The target is a bacterial DUF2147 domain-containing protein: MRNFLTTIVLVLAVSLSAHAQSIVGKWKTIDDSTGKEKSIVEIYEKDGKYYGQVKKLLNPSKPNPKCDNCEGDEKGKPIEGLVIIKDLQKKGSEYTGGKITDPESGKQYKCTVKLNGKDKLDVRGYIGLSLIGRTQTWKKAD

The starting antibody Fv, with each chain numbered sequentially: VH: QITLKESGPTLVKPTQTLTLTCTVSGFSLSREHINWIRQPPGKALEWLGVIDESGRKYYNAAFMSRLTITKDNSKNQVVLTMNNMDPVDTATYYCARDLDGPFELTLAYWGQGTLVTVSS VL: DIQMTQSPSSLSASVGDRVTITCKASQDVRWALAWYQQKPGKAPKLLIYDASDRQTGVPDRFSGSGYGTDFTFTISSLQPEDIATYFCQQDYNAPWTFGQGTKLEIK

Predicted complex (target, then binder):
């Protein structure tokens, strides 16, 4: 009984460690122009899709800034707590088919995400079908 | 200070290959995109293509068969090569960098341009 | 390719006038629309990006509006230094395409 339960726990722990190679977790976003940390975004899975929520703003210019320029239901909502990445689907080593909102401009882009090594995340935004876009690199949060 | 400057020949004969160099300063080619655009005299601007931060290249289909864009990040240089030049290719050629922003692609910083005349 | 059609092709106005230039895209480009000023012998200068955002250092008399296919560029009070050709450009889908330009003159 004890040895059987210990074996099951060890197998489950190994399986969970293998899944730690996913994009799920907390990531620090960087302002590329200043090099300063901007926010903490948590990526989570829900119903086979992946989402990213702003968990904390680092060095905001005013208390509780809002997404004044966001489209639709997100207009005027607080940036902290906002789900800025939506509907990513895992396709091999990439997460595709999603969208990302820049909460400062309110502009929404199509989005792909992939791991870059063990501690970085490449977030690519584009708008049309040409796939010409720009990539942001986020770092794993401690 | 961000600067871009186009250099190369100002006169090319029909069928010859054009090579233009865009020399940049004030930013890193490993982080930014460089576009090539041309403007025939008295006509609208035409986008030729772009090389991105990773060295991926995207060309306007109208020029794709004779156009090559390359870069050397350590030399701060982006090179446009266009084969089989014709008098209709007479234009001012510009290189341009996109605007700052997480996903911005708008052409904010332009070189002064160089006029290339294609004539016998 | 997405065609960009500007109206009018040329325009004559007096100092102090409100000037309006329109740009129509052949397909929906959302907000991916820029406006440039070009003076003779010079490179284009970006004035407006993302349909309505003013570039750093551009006077506030310049503005843009629109979404989708129909866009408007406005100079609220024309100044003598505003003599130039103005272009719209979409960066929604490659190839990036430009309007034919509107030549603005002072009468």
């Amino acid at each position: 009984m004890r040895n059987f339960l210990t074996t099951i726990v060890l197998v489950l722990a190994v399986s969970l460690s293998a899944h730690a190679q996913s994009i799920v977790g907390k990531w620090k976003t960087i302002d590329d122009s200043t090099g300063k940390e901007k926010s903490i975004v948590e990526i989570y899975e829900k119903d086979g899709k992946y989402y990213g929520q702003v968990k904390k703003l680092l060095n905001p210019s005013k208390p509780n800034p809002k997404c004044d320029n966001c489209e639709g239901d997100e207009k005027g909502k607080p940036i902290e707590g906002l789900v800025i990445i939506k509907d990513l689907q895992k396709k091999g080593s990439e997460y595709t088919g999603g969208k990302i909102t820049d909460p400062e401009s309110g502009k929404q882009y199509k989005c792909t995400v992939k791991l870059n090594g063990k501690d970085k995340l490449d977030v690519r935004g584009y708008i049309g079908l040409s796939l010409i876009g720009r990539t942001q690199t986020w770092k794993k949060a401690d | 200070q961000i600067t871009l400057k186009e250099s190369g020949p100002t006169l090319v004969k029909p069928t010859q290959t054009l090579t233009l160099t865009c020399t940049v300063s004030g930013f890193s080619l490993s982080r930014e995109h460089i576009n090539w655009i041309r403007q025939p005299p008295g006509k609208a601007l035409e986008w030729l293509g772009v090389i991105d931060e990773s060295g991926r290249k995207y060309y306007n289909a109208a020029f794709m068969s004779r156009l090559t864009i390359t870069k050397d990040n350590s030399k701060n240089q982006v090179v446009l090569t266009m084969n089989n030049m014709d008098p209709v290719d007479t234009a001012t050629y510009y290189c341009a960098r996109d605007l700052d922003g997480p996903f911005e692609l708008t052409l904010a910083y332009w070189g002064q341009g160089t006029l290339v005349t294609v004539s016998s | 390719d997405i065609q960009m059609t500007q109206s009018p092709s040329s325009l004559s106005a007096s100092v102090g006038d409100r000037v309006t230039i329109t740009c129509k895209a052949s397909q929906d480009v959302r907000w991916a629309l820029a406006w440039y000023q070009q003076k003779p012998g010079k490179a284009p200068k970006l004035l407006i990006y993302d349909a309505s955002d003013r570039q750093t250092g551009v006077p506030d008399r310049f503005s843009g509006s629109g979404y989708g296919t129909d866009f408007t560029f406005t100079i609220s009070s024309l100044q003598p230094e505003d003599i130039a050709t103005y272009f719209c450009q979409q960066d929604y889908n490659a190839p990036w395409t430009f309007g034919q330009g509107t030549k603005l003159e002072i009468k």

Every structure and binding effect here is predicted; nothing has been measured.

The first mutant pairs heavy R56K with light N93S. Heavy Arg56 sits near the like-charged target Arg124, while light Asn93 rests on target Gly128 and hydrogen-bonds to the backbone of target Leu129. Binding is expected to decrease relative to the starting design, which remains the baseline. The lysine finds no lasting partner and the shorter serine only grazes the target loop, so the lost hydrogen bond is a plausible cause.

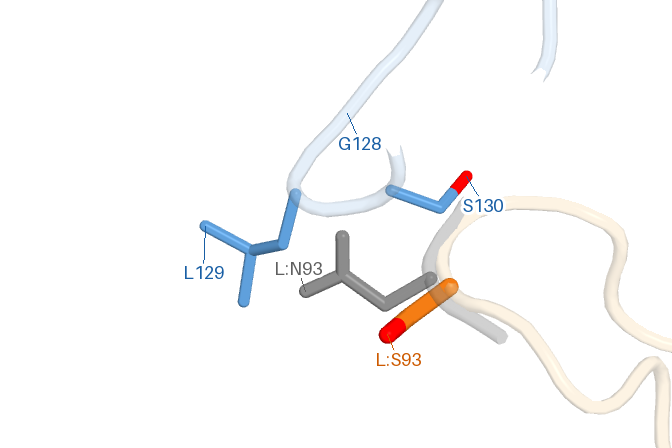
Light N93S beside target Gly128, Leu129 and Ser130, with the old side chain gray, the new one orange and the target blue. Each close-up shows one of several predicted models, with close polar atoms joined by dashes; the text goes by what most predictions agree on, which may be fewer bonds.

Next, light N93S comes with light W96F, replacing a tryptophan that leans on target Ile132. My guess is that this pair weakens binding. Phenylalanine still reaches Ile132, but serine again gives up the asparagine's backbone bond, making it the likelier culprit.

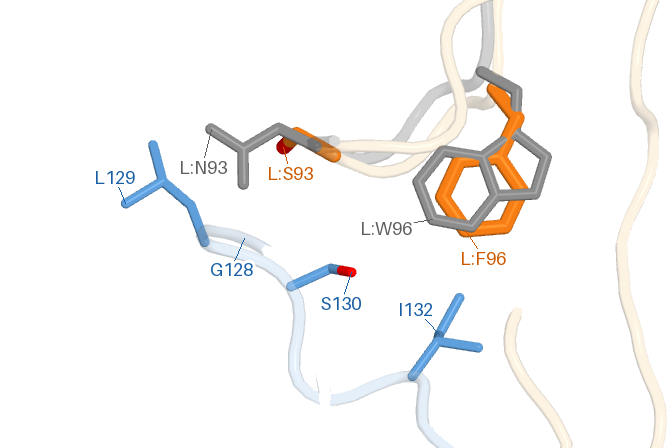
Light N93S and W96F with target Leu129, Ser130 and Ile132.

Heavy R56E and G101E replace the arginine near target Arg124 and a glycine that brushes target Arg134. This mutant looks like a far worse binder than the baseline in the prediction. Neither glutamate forms a salt bridge with those arginines. The contacts don't explain so large a drop, though the heavy CDR3 loop may need glycine's flexibility.

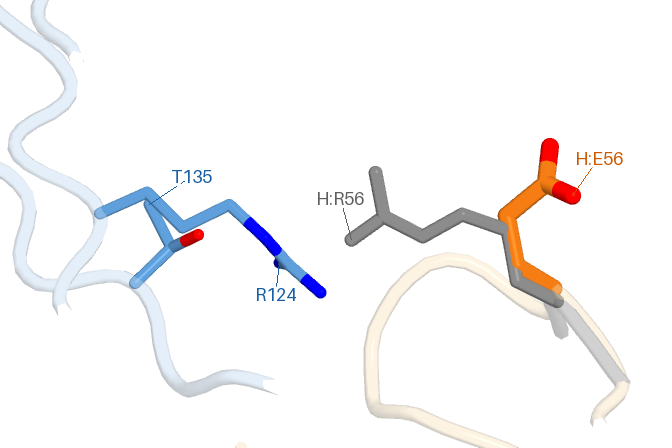
Heavy R56E near target Arg124 and Thr135.

Light W31Y and Y92N change two aromatics. Light Trp31 lies against target Lys107, Tyr109 and Ile127, and light Tyr92 covers target Ile127 and Gly128. Predicted binding deteriorates sharply. The antibody can no longer be placed reliably on the target, perhaps because the smaller side chains cover too little of the patch around Ile127.

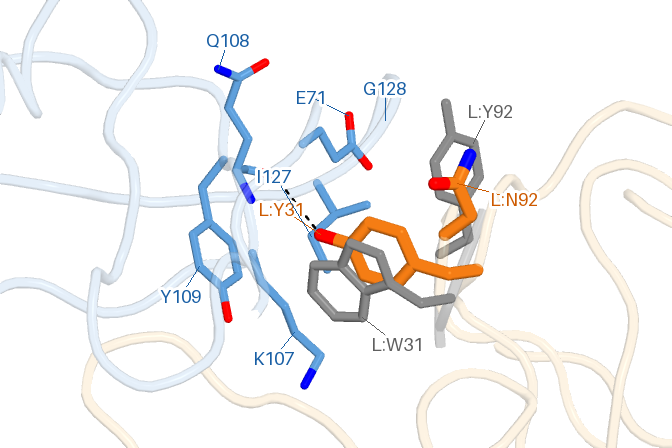
Light W31Y and Y92N with target Lys107, Tyr109, Ile127 and Gly128.

Light D50T replaces an aspartate salt-bridged to target Lys107, and light N93F replaces the asparagine bonded to target Leu129. With both in place, binding is expected to fall below the baseline. Threonine still touches Lys107 and phenylalanine settles against target Leu129 and Ser130, but both polar links disappear. Packing seems a poor substitute for them.

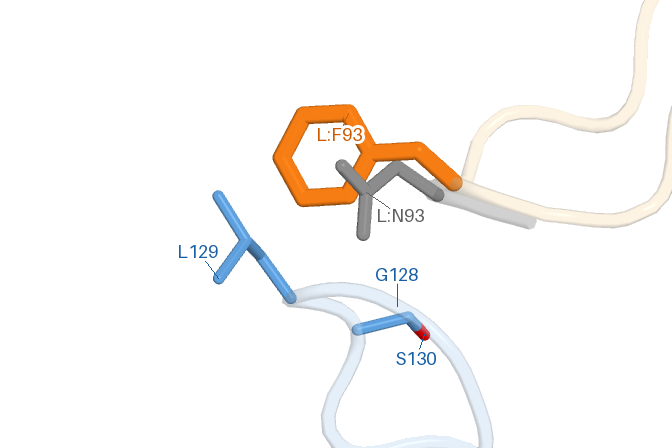
Light N93F beside target Gly128, Leu129 and Ser130.

Heavy R31K and E32Y alter two partners of target Arg134: heavy Arg31 makes a backbone hydrogen bond to it, and heavy Glu32 a salt bridge. I expect this pair to strengthen binding, and it becomes the baseline. The lysine forms a salt bridge with target Asp32, while the tyrosine lies against target Asp32 and Arg134 and bonds to the backbone of target Ser33. Engaging this additional loop probably outweighs the lost links, though neither mutation can take the credit alone.

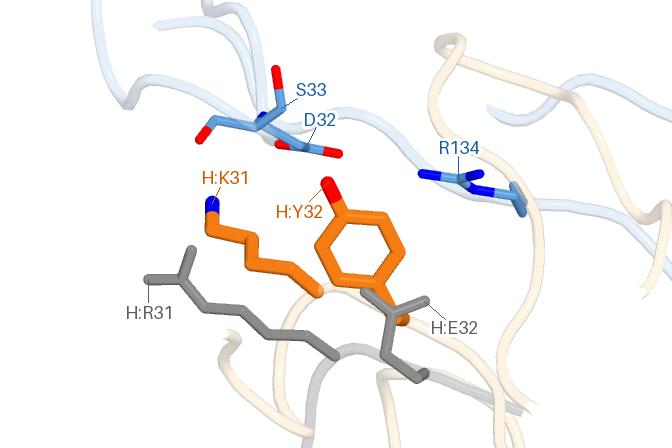
Heavy R31K and E32Y with target Asp32, Ser33 and Arg134.

Light N93T and W96M revisit the hydrogen bond to target Leu129 and the packing against target Ile132. The modelled mutant looks like a much poorer binder than the new baseline. Threonine loses the bond and methionine only skims Ile132, which likely loosens two holds on the same loop.

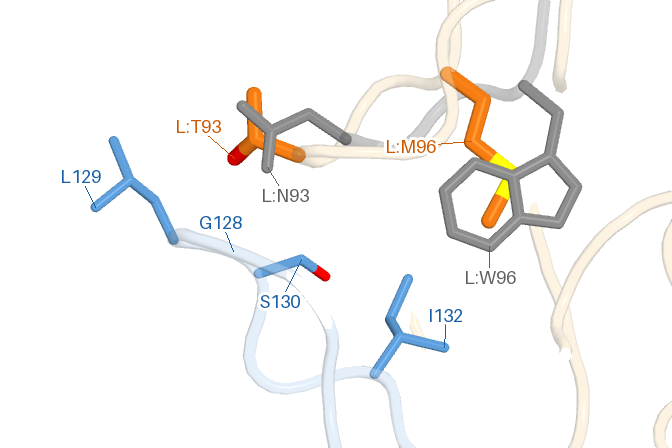
Light N93T and W96M near target Leu129, Ser130 and Ile132.

Heavy P102R and F103Y change the middle of CDR3. The proline touches target Asp102 and Gln136, and the phenylalanine nestles among target Ile100, Tyr109, Val123, Gly125, Arg134 and Gln136. Computed binding deteriorates badly. No trustworthy pose emerges, so I can only suggest that this partly hydrophobic site resists an added hydroxyl or a nearby charge.

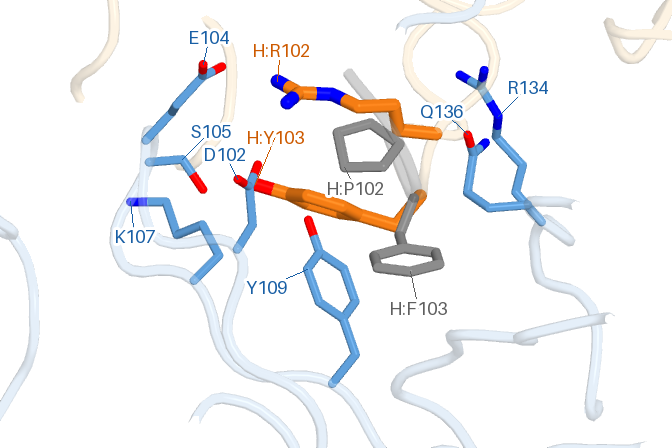
Heavy P102R and F103Y laid onto the earlier design's pose, near target Asp102, Tyr109, Arg134 and Gln136.

Next come heavy H33N and D98V. The histidine bonds to the backbone of target Gly133 and touches target Arg134, with which the aspartate forms a salt bridge. Binding is expected to increase, and both mutations join the baseline. Asparagine keeps the histidine's contacts, and valine rests against Arg134 without the charge pairing. Heavy Tyr58 also gains packing and a hydrogen bond with target Leu131, so the benefit may come from a subtly different fit.

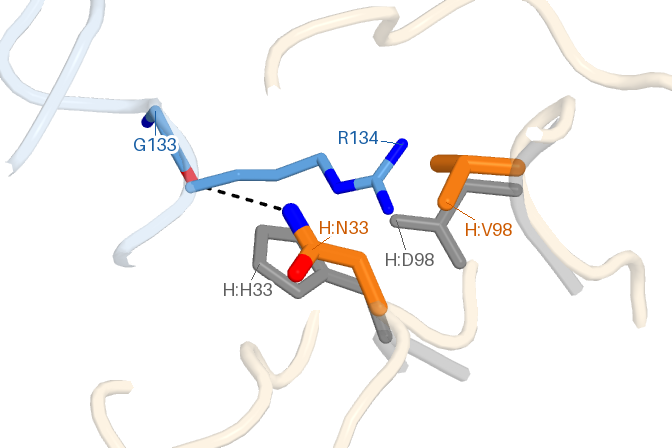
Heavy H33N and D98V with target Gly133 and Arg134.

Heavy D52E lengthens an acid paired with target Arg124, and heavy E104S shortens a residue whose backbone bonds to target Arg134. My guess is that binding is unchanged, so the baseline stays. Both interactions survive. The new glutamate also bonds to target Gly133, but heavy Glu53 loses its bridge to Arg124, which may cancel the gain.

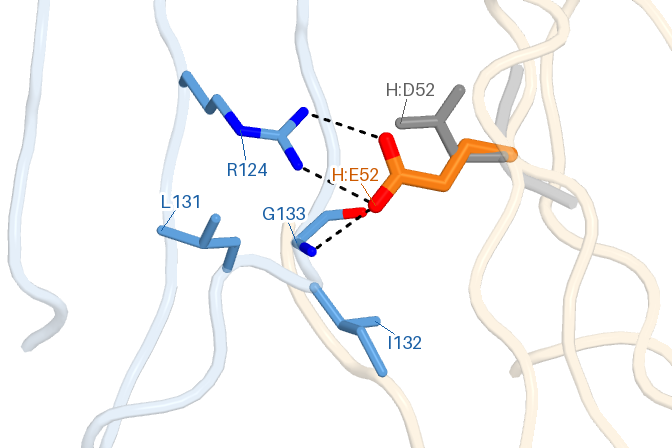
Heavy D52E near target Arg124 and Gly133.

Heavy Y32F removes the hydroxyl from the tyrosine bonded to target Ser33, while heavy F103T replaces the ring lodged among target Ile100, Tyr109 and their neighbours. In the model, this looks like a far weaker binder than the baseline. Heavy Phe32 touches target Arg134 but loses the Ser33 bond. The threonine reaches only Tyr109 and, despite hydrogen-bonding to it, probably leaves the pocket underfilled.

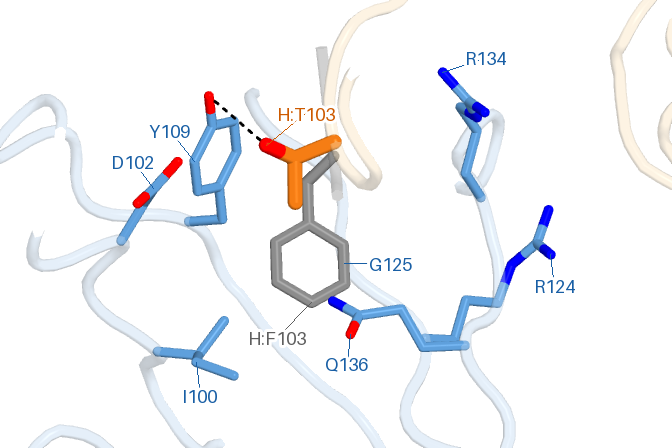
Heavy F103T among target Ile100, Tyr109, Gly125, Arg134 and Gln136.

Heavy V98D restores aspartate where valine touches target Arg134, and light Q55A trims a residue with no stable target contact. Predicted binding remains comparable, and the baseline is kept. The salt bridge returns while a few heavy CDR2 contacts slip away. This hints that the earlier gain did not depend on valine.

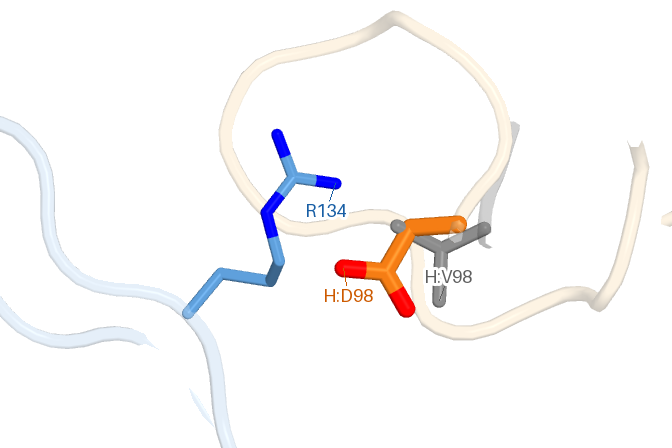
Heavy V98D beside target Arg134.

Heavy E104S, at the backbone link to target Arg134, now comes with light S52T, at a position that doesn't engage the target. Binding is expected to stay level with the baseline, and neither is adopted. The contacts are unchanged, as makes sense for a bond that uses the main chain.

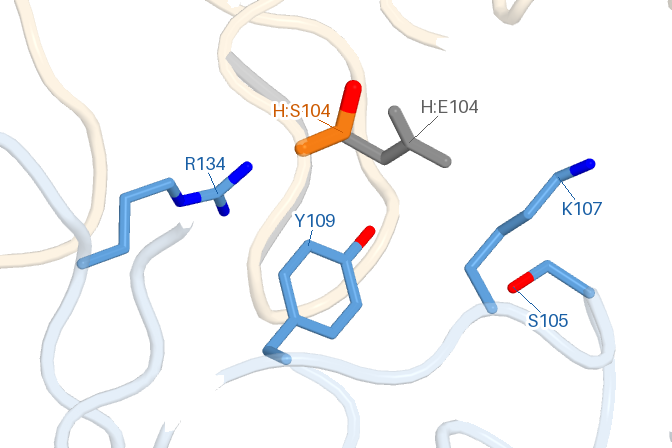
Heavy E104S near target Lys107, Tyr109 and Arg134.

Heavy D52E returns alongside light W96R, changing the partners of target Arg124 and Ile132 respectively. I expect this to leave binding about the same, so the baseline holds. The glutamate again adds a bond to target Gly133 as heavy Glu53 loses its bridge. The arginine still lies against Ile132, perhaps using its long aliphatic stem in place of the ring.

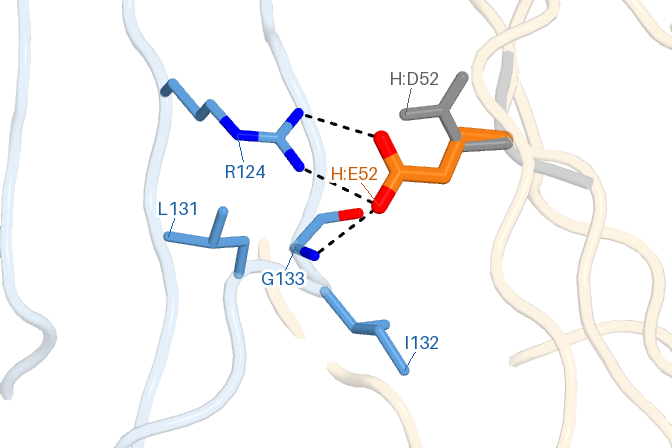
Heavy D52E with target Arg124, Ile132 and Gly133.

Heavy K31R reverts the lysine paired with target Asp32, and light Y92F removes the hydroxyl from the ring on target Ile127 and Gly128. The prediction looks neither better nor worse than the baseline, which stays. Arginine loses the salt bridge, while phenylalanine keeps the packing and gains a backbone bond to Gly128. The two effects may be small, or may offset each other.

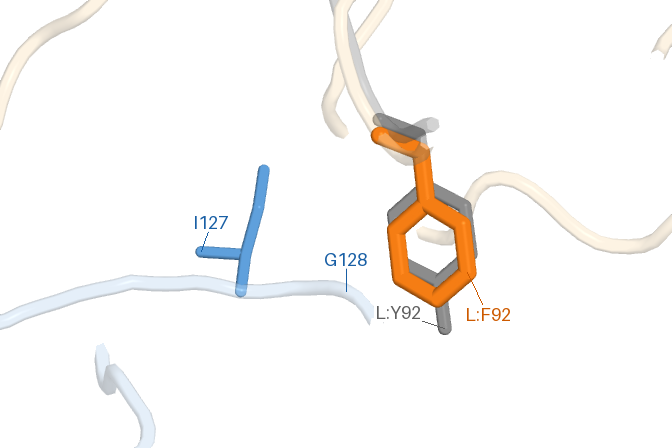
Light Y92F against target Ile127 and Gly128.

Heavy D52E, opposite target Arg124, is now paired with heavy P102W, replacing the proline on target Asp102 and Gln136. Modelled binding remains comparable, and neither is carried forward. The glutamate behaves as before, and tryptophan spreads onto target Thr29, Ile84, Pro103 and Trp138. However, heavy Lys31 and Glu53 lose their salt bridges, possibly erasing the benefit of the wider footprint.

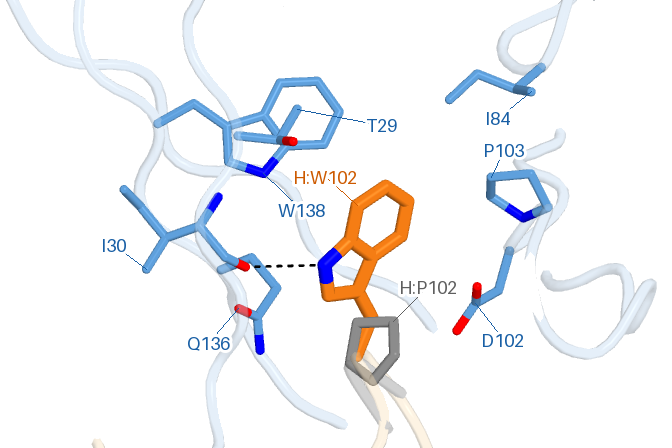
Heavy P102W among target Thr29, Ile84, Asp102, Pro103, Gln136 and Trp138.

Heavy Y58L replaces a tyrosine that hydrogen-bonds to target Arg124 and Leu131 and touches target Ile132, while heavy G101Y replaces a glycine whose backbone bonds to target Arg134. Binding is expected to drop far below the baseline. Leucine keeps only the Ile132 contact, and although heavy Tyr101 retains the backbone bond, heavy Lys31 lets go of target Asp32. Both lost hydrogen bonds and a crowded CDR3 could contribute.

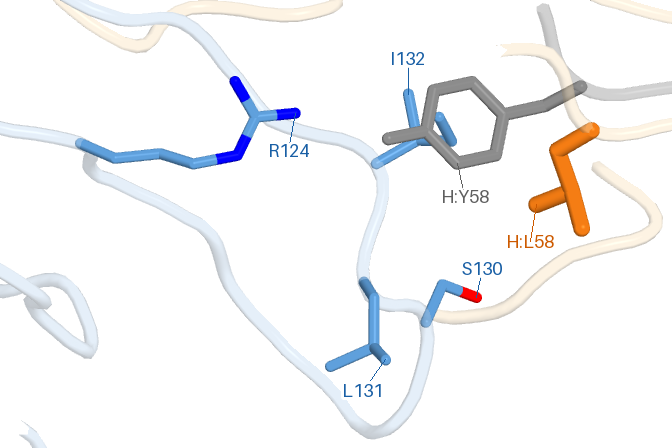
Heavy Y58L near target Arg124, Leu131 and Ile132.

The best design overall carries heavy R31K, E32Y, H33N and D98V. It is predicted to bind far better than the start, with a confidently modelled interface.

Its sequence is: VH: QITLKESGPTLVKPTQTLTLTCTVSGFSLSKYNINWIRQPPGKALEWLGVIDESGRKYYNAAFMSRLTITKDNSKNQVVLTMNNMDPVDTATYYCARVLDGPFELTLAYWGQGTLVTVSS VL: DIQMTQSPSSLSASVGDRVTITCKASQDVRWALAWYQQKPGKAPKLLIYDASDRQTGVPDRFSGSGYGTDFTFTISSLQPEDIATYFCQQDYNAPWTFGQGTKLEIK

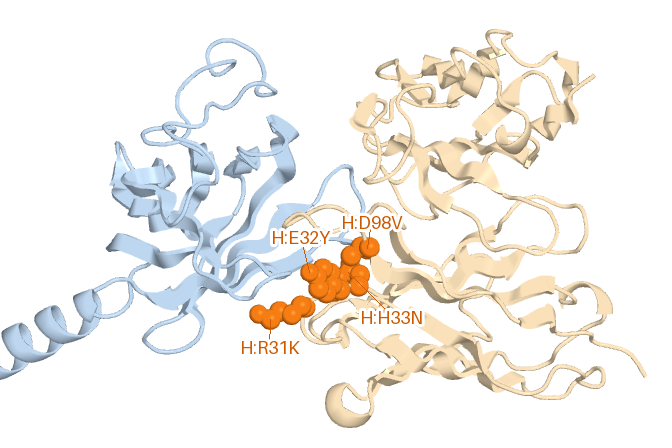
The final complex, with the target pale blue, the antibody pale orange and the mutated side chains as orange spheres.

So what does this target want? The predictions favor phenylalanine at heavy 103 to fill the pocket by target Ile100 and Tyr109, with the surrounding CDR3 backbone hydrogen-bonding to target Arg134. A salt bridge to that arginine appears optional. They also favor large aromatics at light 31 and 92 over target Ile127, and hydrogen bonds to the target's exposed loop backbone from light Asn93, heavy Tyr58 and heavy Asn33. Heavy Lys31 and Tyr32 together extend the interface to target Asp32 and Ser33, while acids at heavy 52 and 53 complement target Arg124.

Heavy 98 and 104 appear to have some latitude, and tryptophan at heavy 102 and arginine at light 96 seem tolerated. Because the mutations come in pairs, individual blame is tentative, but the predictions argue against replacing light Asn93, heavy Gly101 or heavy Phe103, and against shrinking the aromatics that cover target Ile127 and Leu131.